Student: What surface does this minibinder cover on its target, a STAS/SEC14 domain-containing protein from Flavobacteriaceae?

The target sequence is: MTSHLNRKLIKRYQLSVGVVYIYENYAISEINEGIALSYENAKELLELGKAHYGKHTPFVFISNRKNSYSFNPTSHFKTIPVFPNLKGFAVVVYDSMNKEIAEMEQSFVNKPVNIFDNLDEAIIWVEKLIVSD

The starting binder, 72 residues long, is: MLSRRERRAARRFQRLERRALRRVLRRIRRDEPLPEILSSNDREGKRRLERLFDREGERVYRRVEAEVEREQ

Tutor: It covers a largely hydrophobic helical patch, including target Pro73, Phe77, Met97, Ile101, Met104 and Phe108, beside a loop running from Ser68 to Asn72. The structures and binding outcomes here are all predictions, with no affinity measurements behind them.

Student: What does R18L do?

Tutor: Binder Arg18, in helix 1, forms a salt bridge with target Asp95, hydrogen-bonds to Asn98 and touches Met97. The edit is predicted to be beneficial, making this candidate the running best. Leucine meets target Ser70, Met97 and Ile101, so nonpolar contact probably repays the lost polar bonds.

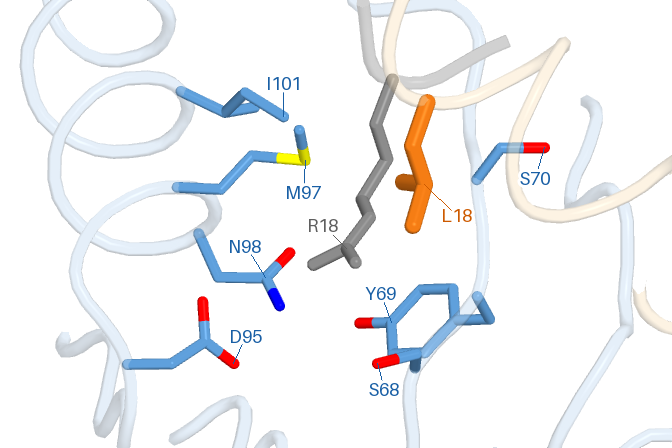
R18L near target Asp95, Met97, Asn98 and Ile101, with the old side chain gray, the new one orange and target residues blue. The close-ups each come from a single predicted structure, whose polar contacts are dashed; the text follows the consensus of the predictions, so the two can differ.

Student: And E36R, in helix 2?

Tutor: Binder Glu36 has no lasting contact with the target. Reversing its charge is predicted to be neutral, and the edit is not kept. Arginine finds no partner either.

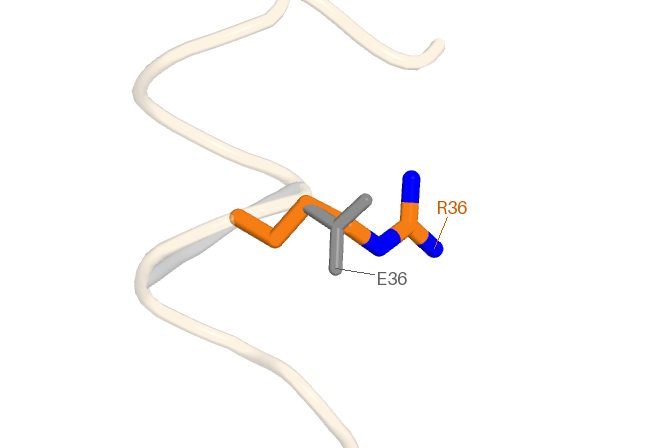
E36R, with no target residue near enough to draw.

Student: What about L21Y with N41D?

Tutor: Binder Leu21, in helix 1, touches target Phe71, Pro73 and Ile101, while Asn41 sits in a binder loop without steady contact. The pair is predicted to be strongly beneficial and joins the running best. Tyrosine lies against target Pro73 and Met104, and the aspartate stays unengaged. The pose shifts, bringing binder Leu2 and Arg7 to target Glu33, and binder Phe13 to target Ser70. The broader ring may suit this patch, but neither edit is tested alone.

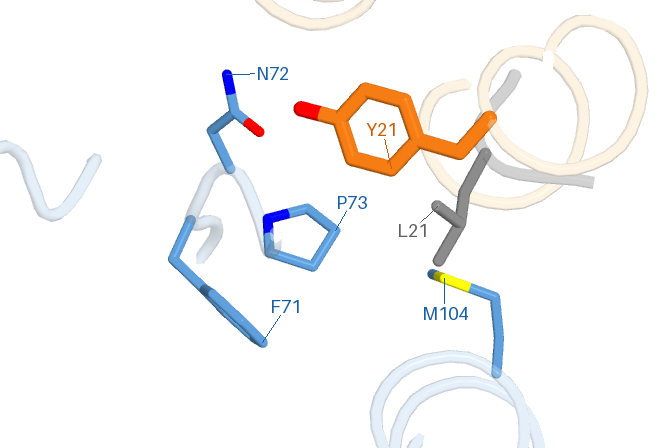
L21Y near target Phe71, Asn72, Pro73 and Met104, with the old binder overlaid on the new pose.

Student: How does R7K fare?

Tutor: Binder Arg7, early in helix 1, rests against target Glu33. The swap is predicted to be harmless, but offers no gain and is dropped. Lysine only grazes that glutamate, suggesting that close contact there matters little.

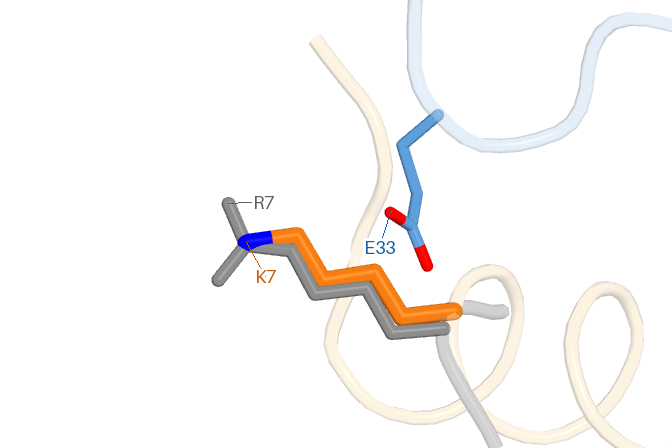
R7K beside target Glu33.

Student: What happens with F13R?

Tutor: Binder Phe13, in helix 1, leans on target Ser70. Arginine here is predicted to be helpful and is carried forward. It keeps that contact, and binder Glu17 gains a hydrogen bond to the same serine. A polar side chain plausibly suits this loop better.

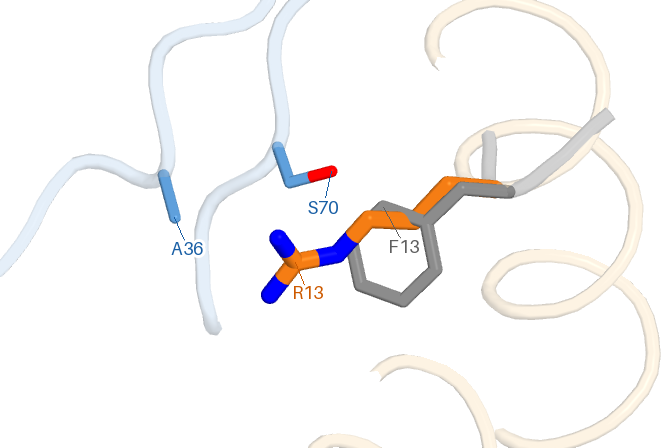
F13R near target Ala36 and Ser70.

Student: And R27Q together with K46M?

Tutor: Binder Arg27, in helix 1, has no regular partner, while Lys46, in helix 3, lies against target Phe77. This candidate is predicted to be strongly deleterious and is set aside. Glutamine makes no steady contact, and methionine touches target Phe77 and Asn110. Meanwhile binder Leu38 loses target Phe77, Ser107 and Phe108, which may be the real cost.

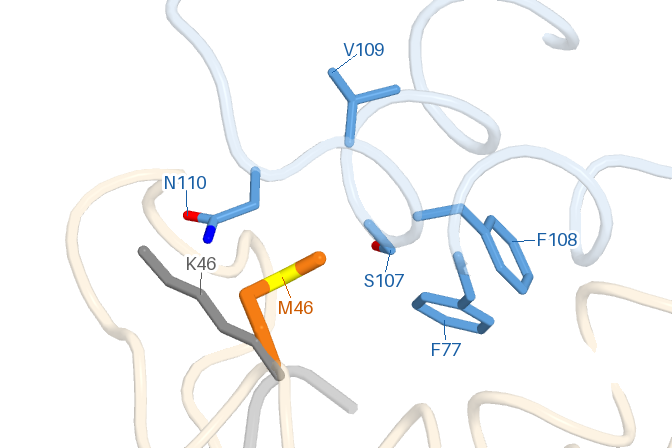
K46M near target Phe77, Phe108 and Asn110, with the old binder overlaid on the new pose.

Student: What does K46M do alone?

Tutor: Starting again from lysine against target Phe77, it is predicted to be very harmful, so the running best stands. Methionine again reaches target Asn110, and binder Leu38 loses the same contacts. The damage therefore does not require R27Q.

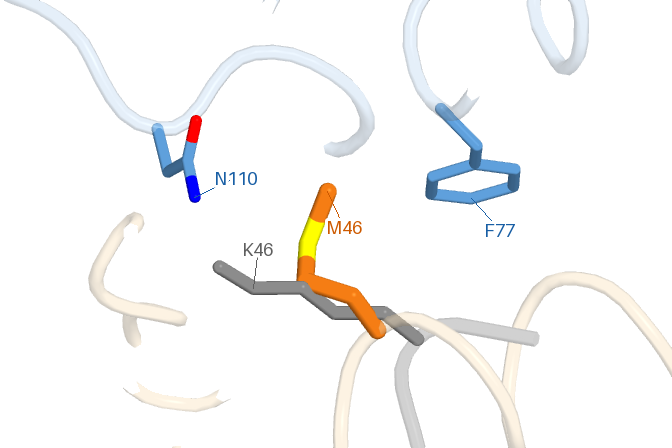
K46M beside target Phe77 and Asn110, with the old binder overlaid on the new pose.

Student: What about P35A?

Tutor: Binder Pro35, in helix 2, does not engage the target. Its replacement is predicted to be neutral and is not retained. Alanine is equally uninvolved, and the proline ring seems dispensable.

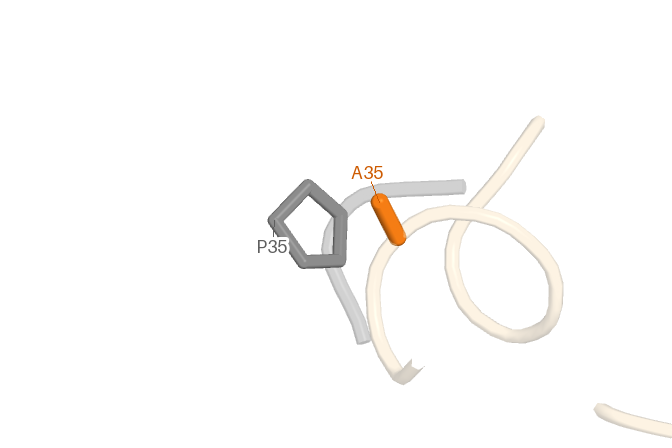
P35A, with no target residue close enough to show.

Student: And E17D with Y61A?

Tutor: Binder Glu17, in helix 1, hydrogen-bonds to target Ser70, while binder Tyr61, in helix 3, has no steady contact. Together the edits are predicted to be harmless, leaving the running best unchanged. The shorter aspartate scarcely reaches the serine and alanine finds no partner, so that hydrogen bond appears not to be essential.

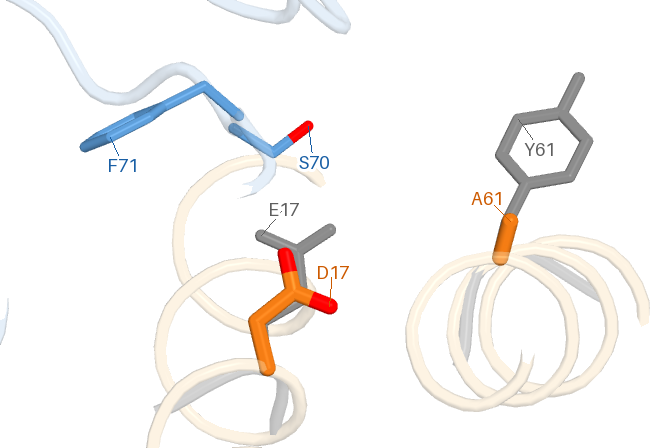
E17D and Y61A, with target Ser70 and Phe71.

Student: How about Q14I with E17Q?

Tutor: Binder Gln14, in helix 1, hydrogen-bonds to target Ser68, Asn98 and the Tyr69 backbone, and touches Met97 and Ile101. Binder Glu17 has its bond to target Ser70. The pair is predicted to be highly deleterious and is discarded. Isoleucine still touches the loop and target Met97, but its side chain cannot hydrogen-bond, and the new glutamine only brushes target Ser70 and Phe71. Losing the binder's Gln14 network is the likelier cause, though it is not isolated.

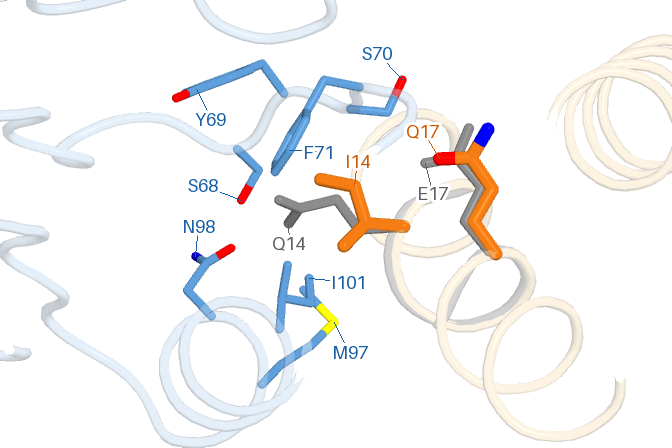
Q14I and E17Q among target Ser68, Tyr69, Ser70, Met97 and Asn98.

Student: What does E36R do on the present running best?

Tutor: Binder Glu36 still lacks a target partner. Once more the edit is predicted to be neutral and is left out. Arginine makes no lasting contact, which probably explains the indifference to charge.

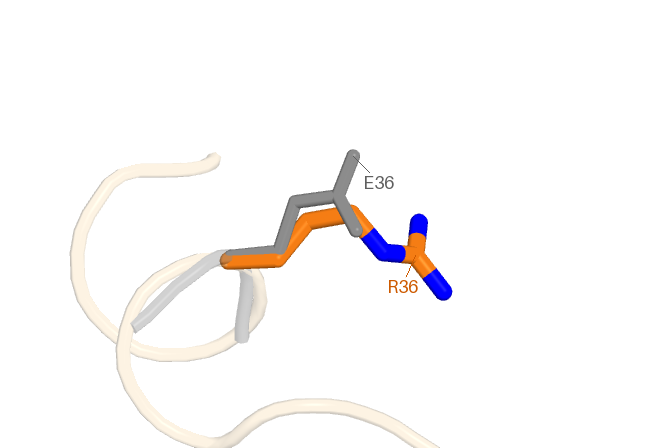
E36R, with no target residue within drawing range.

Student: And L38V?

Tutor: Binder Leu38, in helix 2, nestles against target Phe77, Ser107 and Phe108. Shortening it is predicted to be very harmful, so leucine stays. Valine has only a backbone hydrogen bond to target Ser107. The pose shifts, and helix 3 loses contacts with target Thr74 and Phe77. Valine probably lacks the reach to meet the aromatic rings.

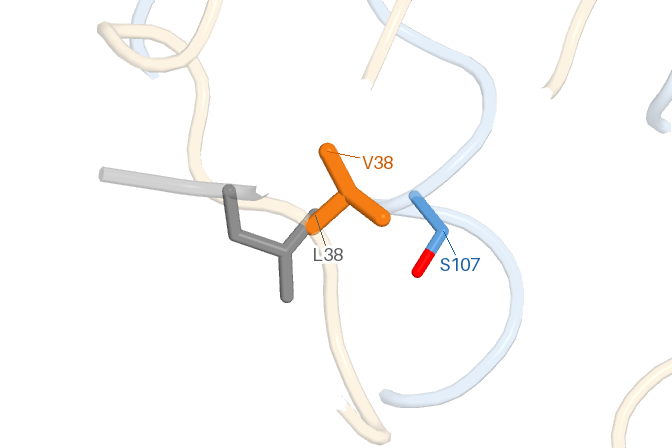
L38V beside target Ser107, with the old binder overlaid on the new pose.

Student: What about E17L with L25F?

Tutor: Binder Glu17 bonds to target Ser70, and binder Leu25, further along helix 1, touches target Met104 and Phe108. The combination is predicted to be strongly deleterious and is dropped. The new leucine hardly meets the serine. Phenylalanine keeps the old partners and adds target Ser107, but binder Leu49 loses target Thr74 and Phe108. The ring may crowd the interface, although either edit could be responsible.

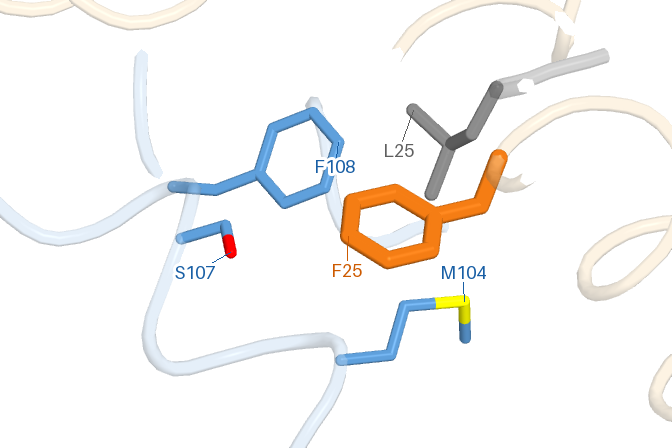
L25F against target Met104, Ser107 and Phe108.

Student: And E17T with F53L?

Tutor: Besides the bond from binder Glu17 to target Ser70, this involves binder Phe53, in helix 3, which contacts target Asn72, Pro73, Thr74 and Phe108. These edits are predicted to be very harmful, and neither is kept. Threonine just skims target Phe71, while leucine sits against target Phe77 and Phe108 in a shifted pose. The lost ring may help seat helix 3, but its effect cannot be separated from that of E17T.

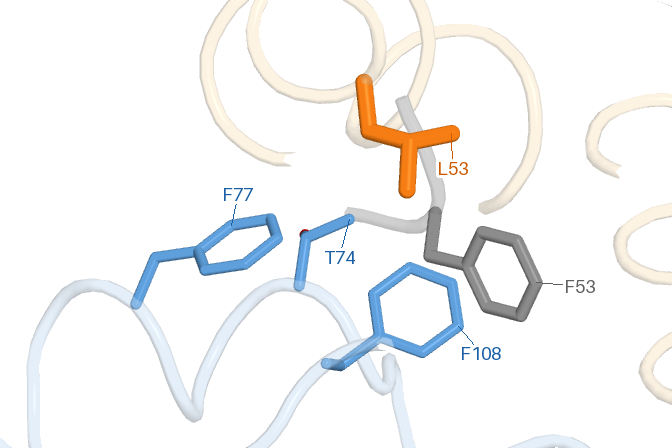
F53L near target Thr74, Phe77 and Phe108, with the old binder overlaid on the new pose.

Student: How do R15E and K46I fare together?

Tutor: Binder Arg15, in helix 1, touches target Met97, and binder Lys46 touches target Phe77. The result is predicted to be neutral, so the running best holds. Both replacements keep those partners. Binder Leu34 gains target Ser107 and Phe108, perhaps offsetting contacts lost by binder Leu38 and Leu49.

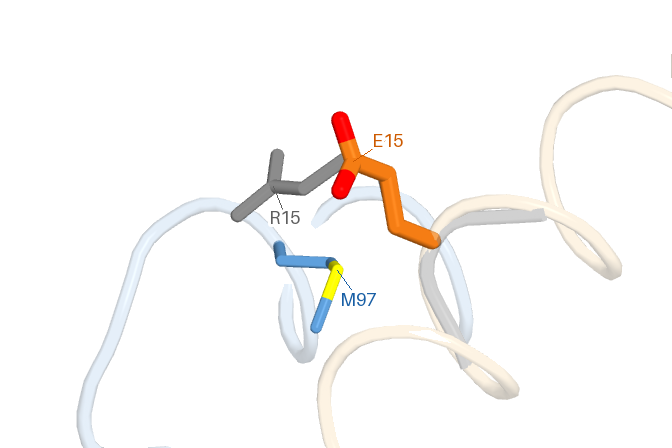
R15E beside target Met97.

Student: What about R15S with E17H?

Tutor: The original arginine touches target Met97, and the glutamate bonds to target Ser70. Changing both is predicted to be deleterious, and the candidate is set aside. Each new residue touches the same partner, but histidine makes no hydrogen bond, and binder Glu50 loses a salt bridge to target Lys78. These losses may contribute, though the contacts give no clear cause.

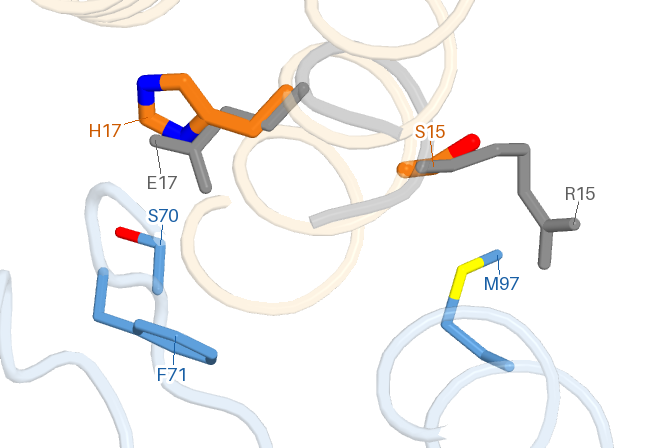
R15S and E17H near target Ser70, Phe71 and Met97.

Student: And R29N with K46M?

Tutor: Binder Arg29, in helix 1, has no steady contact, and binder Lys46 rests on target Phe77. This pair is predicted to be beneficial and becomes the running best. Asparagine has no partner, and methionine touches target Phe77 without reaching Asn110. Binder Leu38 loses target Ser107 but keeps Phe77 and Phe108, and binder Leu34 gains all of these. Since K46M alone is predicted to be very harmful, R29N appears to rescue it, perhaps by letting helix 2 settle against the aromatic rings. The contacts do not show how.

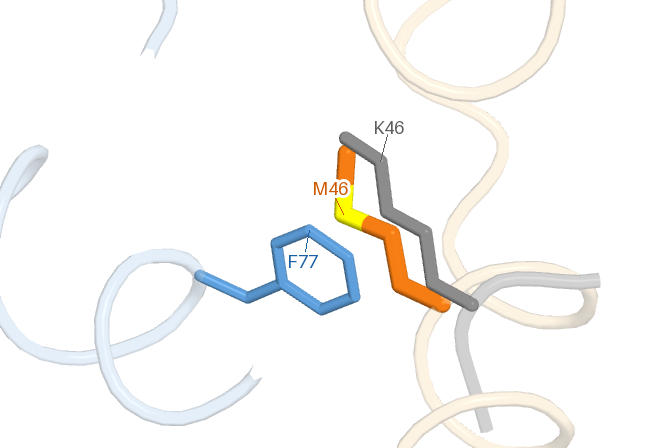
K46M beside target Phe77.

Student: Which design is best overall?

Tutor: That last candidate, carrying F13R, R18L, L21Y, R29N, N41D and K46M. Together these edits are predicted to be strongly beneficial relative to the start, and the interface is modelled with confidence.

Its sequence is: MLSRRERRAARRRQRLELRAYRRVLRRINRDEPLPEILSSDDREGMRRLERLFDREGERVYRRVEAEVEREQ

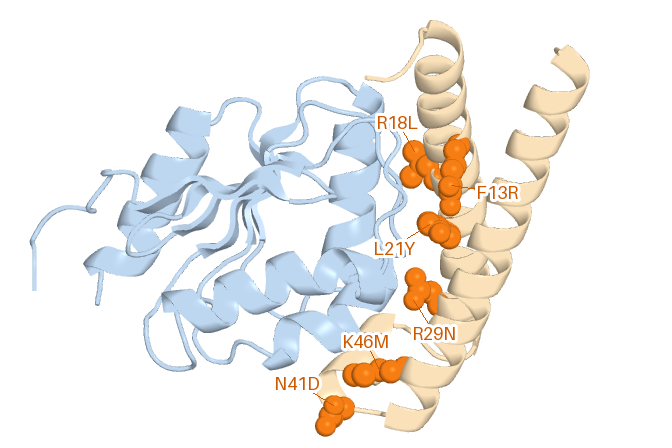
The final complex, with the target pale blue, the binder pale orange and side chains that differ from the start as orange spheres.

Student: So what does this target want from a binder?

Tutor: The predictions favor a hydrophobic core of well-fitted side chains. Binder Leu18, Tyr21 and Leu25 cover target Pro73, Ile101, Met104 and Phe108. Binder Leu34 and Leu38 meet target Phe77 and Phe108, with the binder's aromatic Phe53 over target Pro73 and Thr74. Along the target's Ser68 to Ser70 loop, they favor polar partners such as binder Arg13 and, probably, the hydrogen-bonding Gln14. Binder positions 7, 35 and 36 tolerate the replacements tried.

They disfavor shortening binder Leu38 to valine, and placing methionine at 46 while Arg29 remains. Q14I, L25F and F53L also look risky, but each comes paired with an edit at binder position 17, where only candidates with an acidic residue hold their ground. Keeping that position acidic is the cautious choice.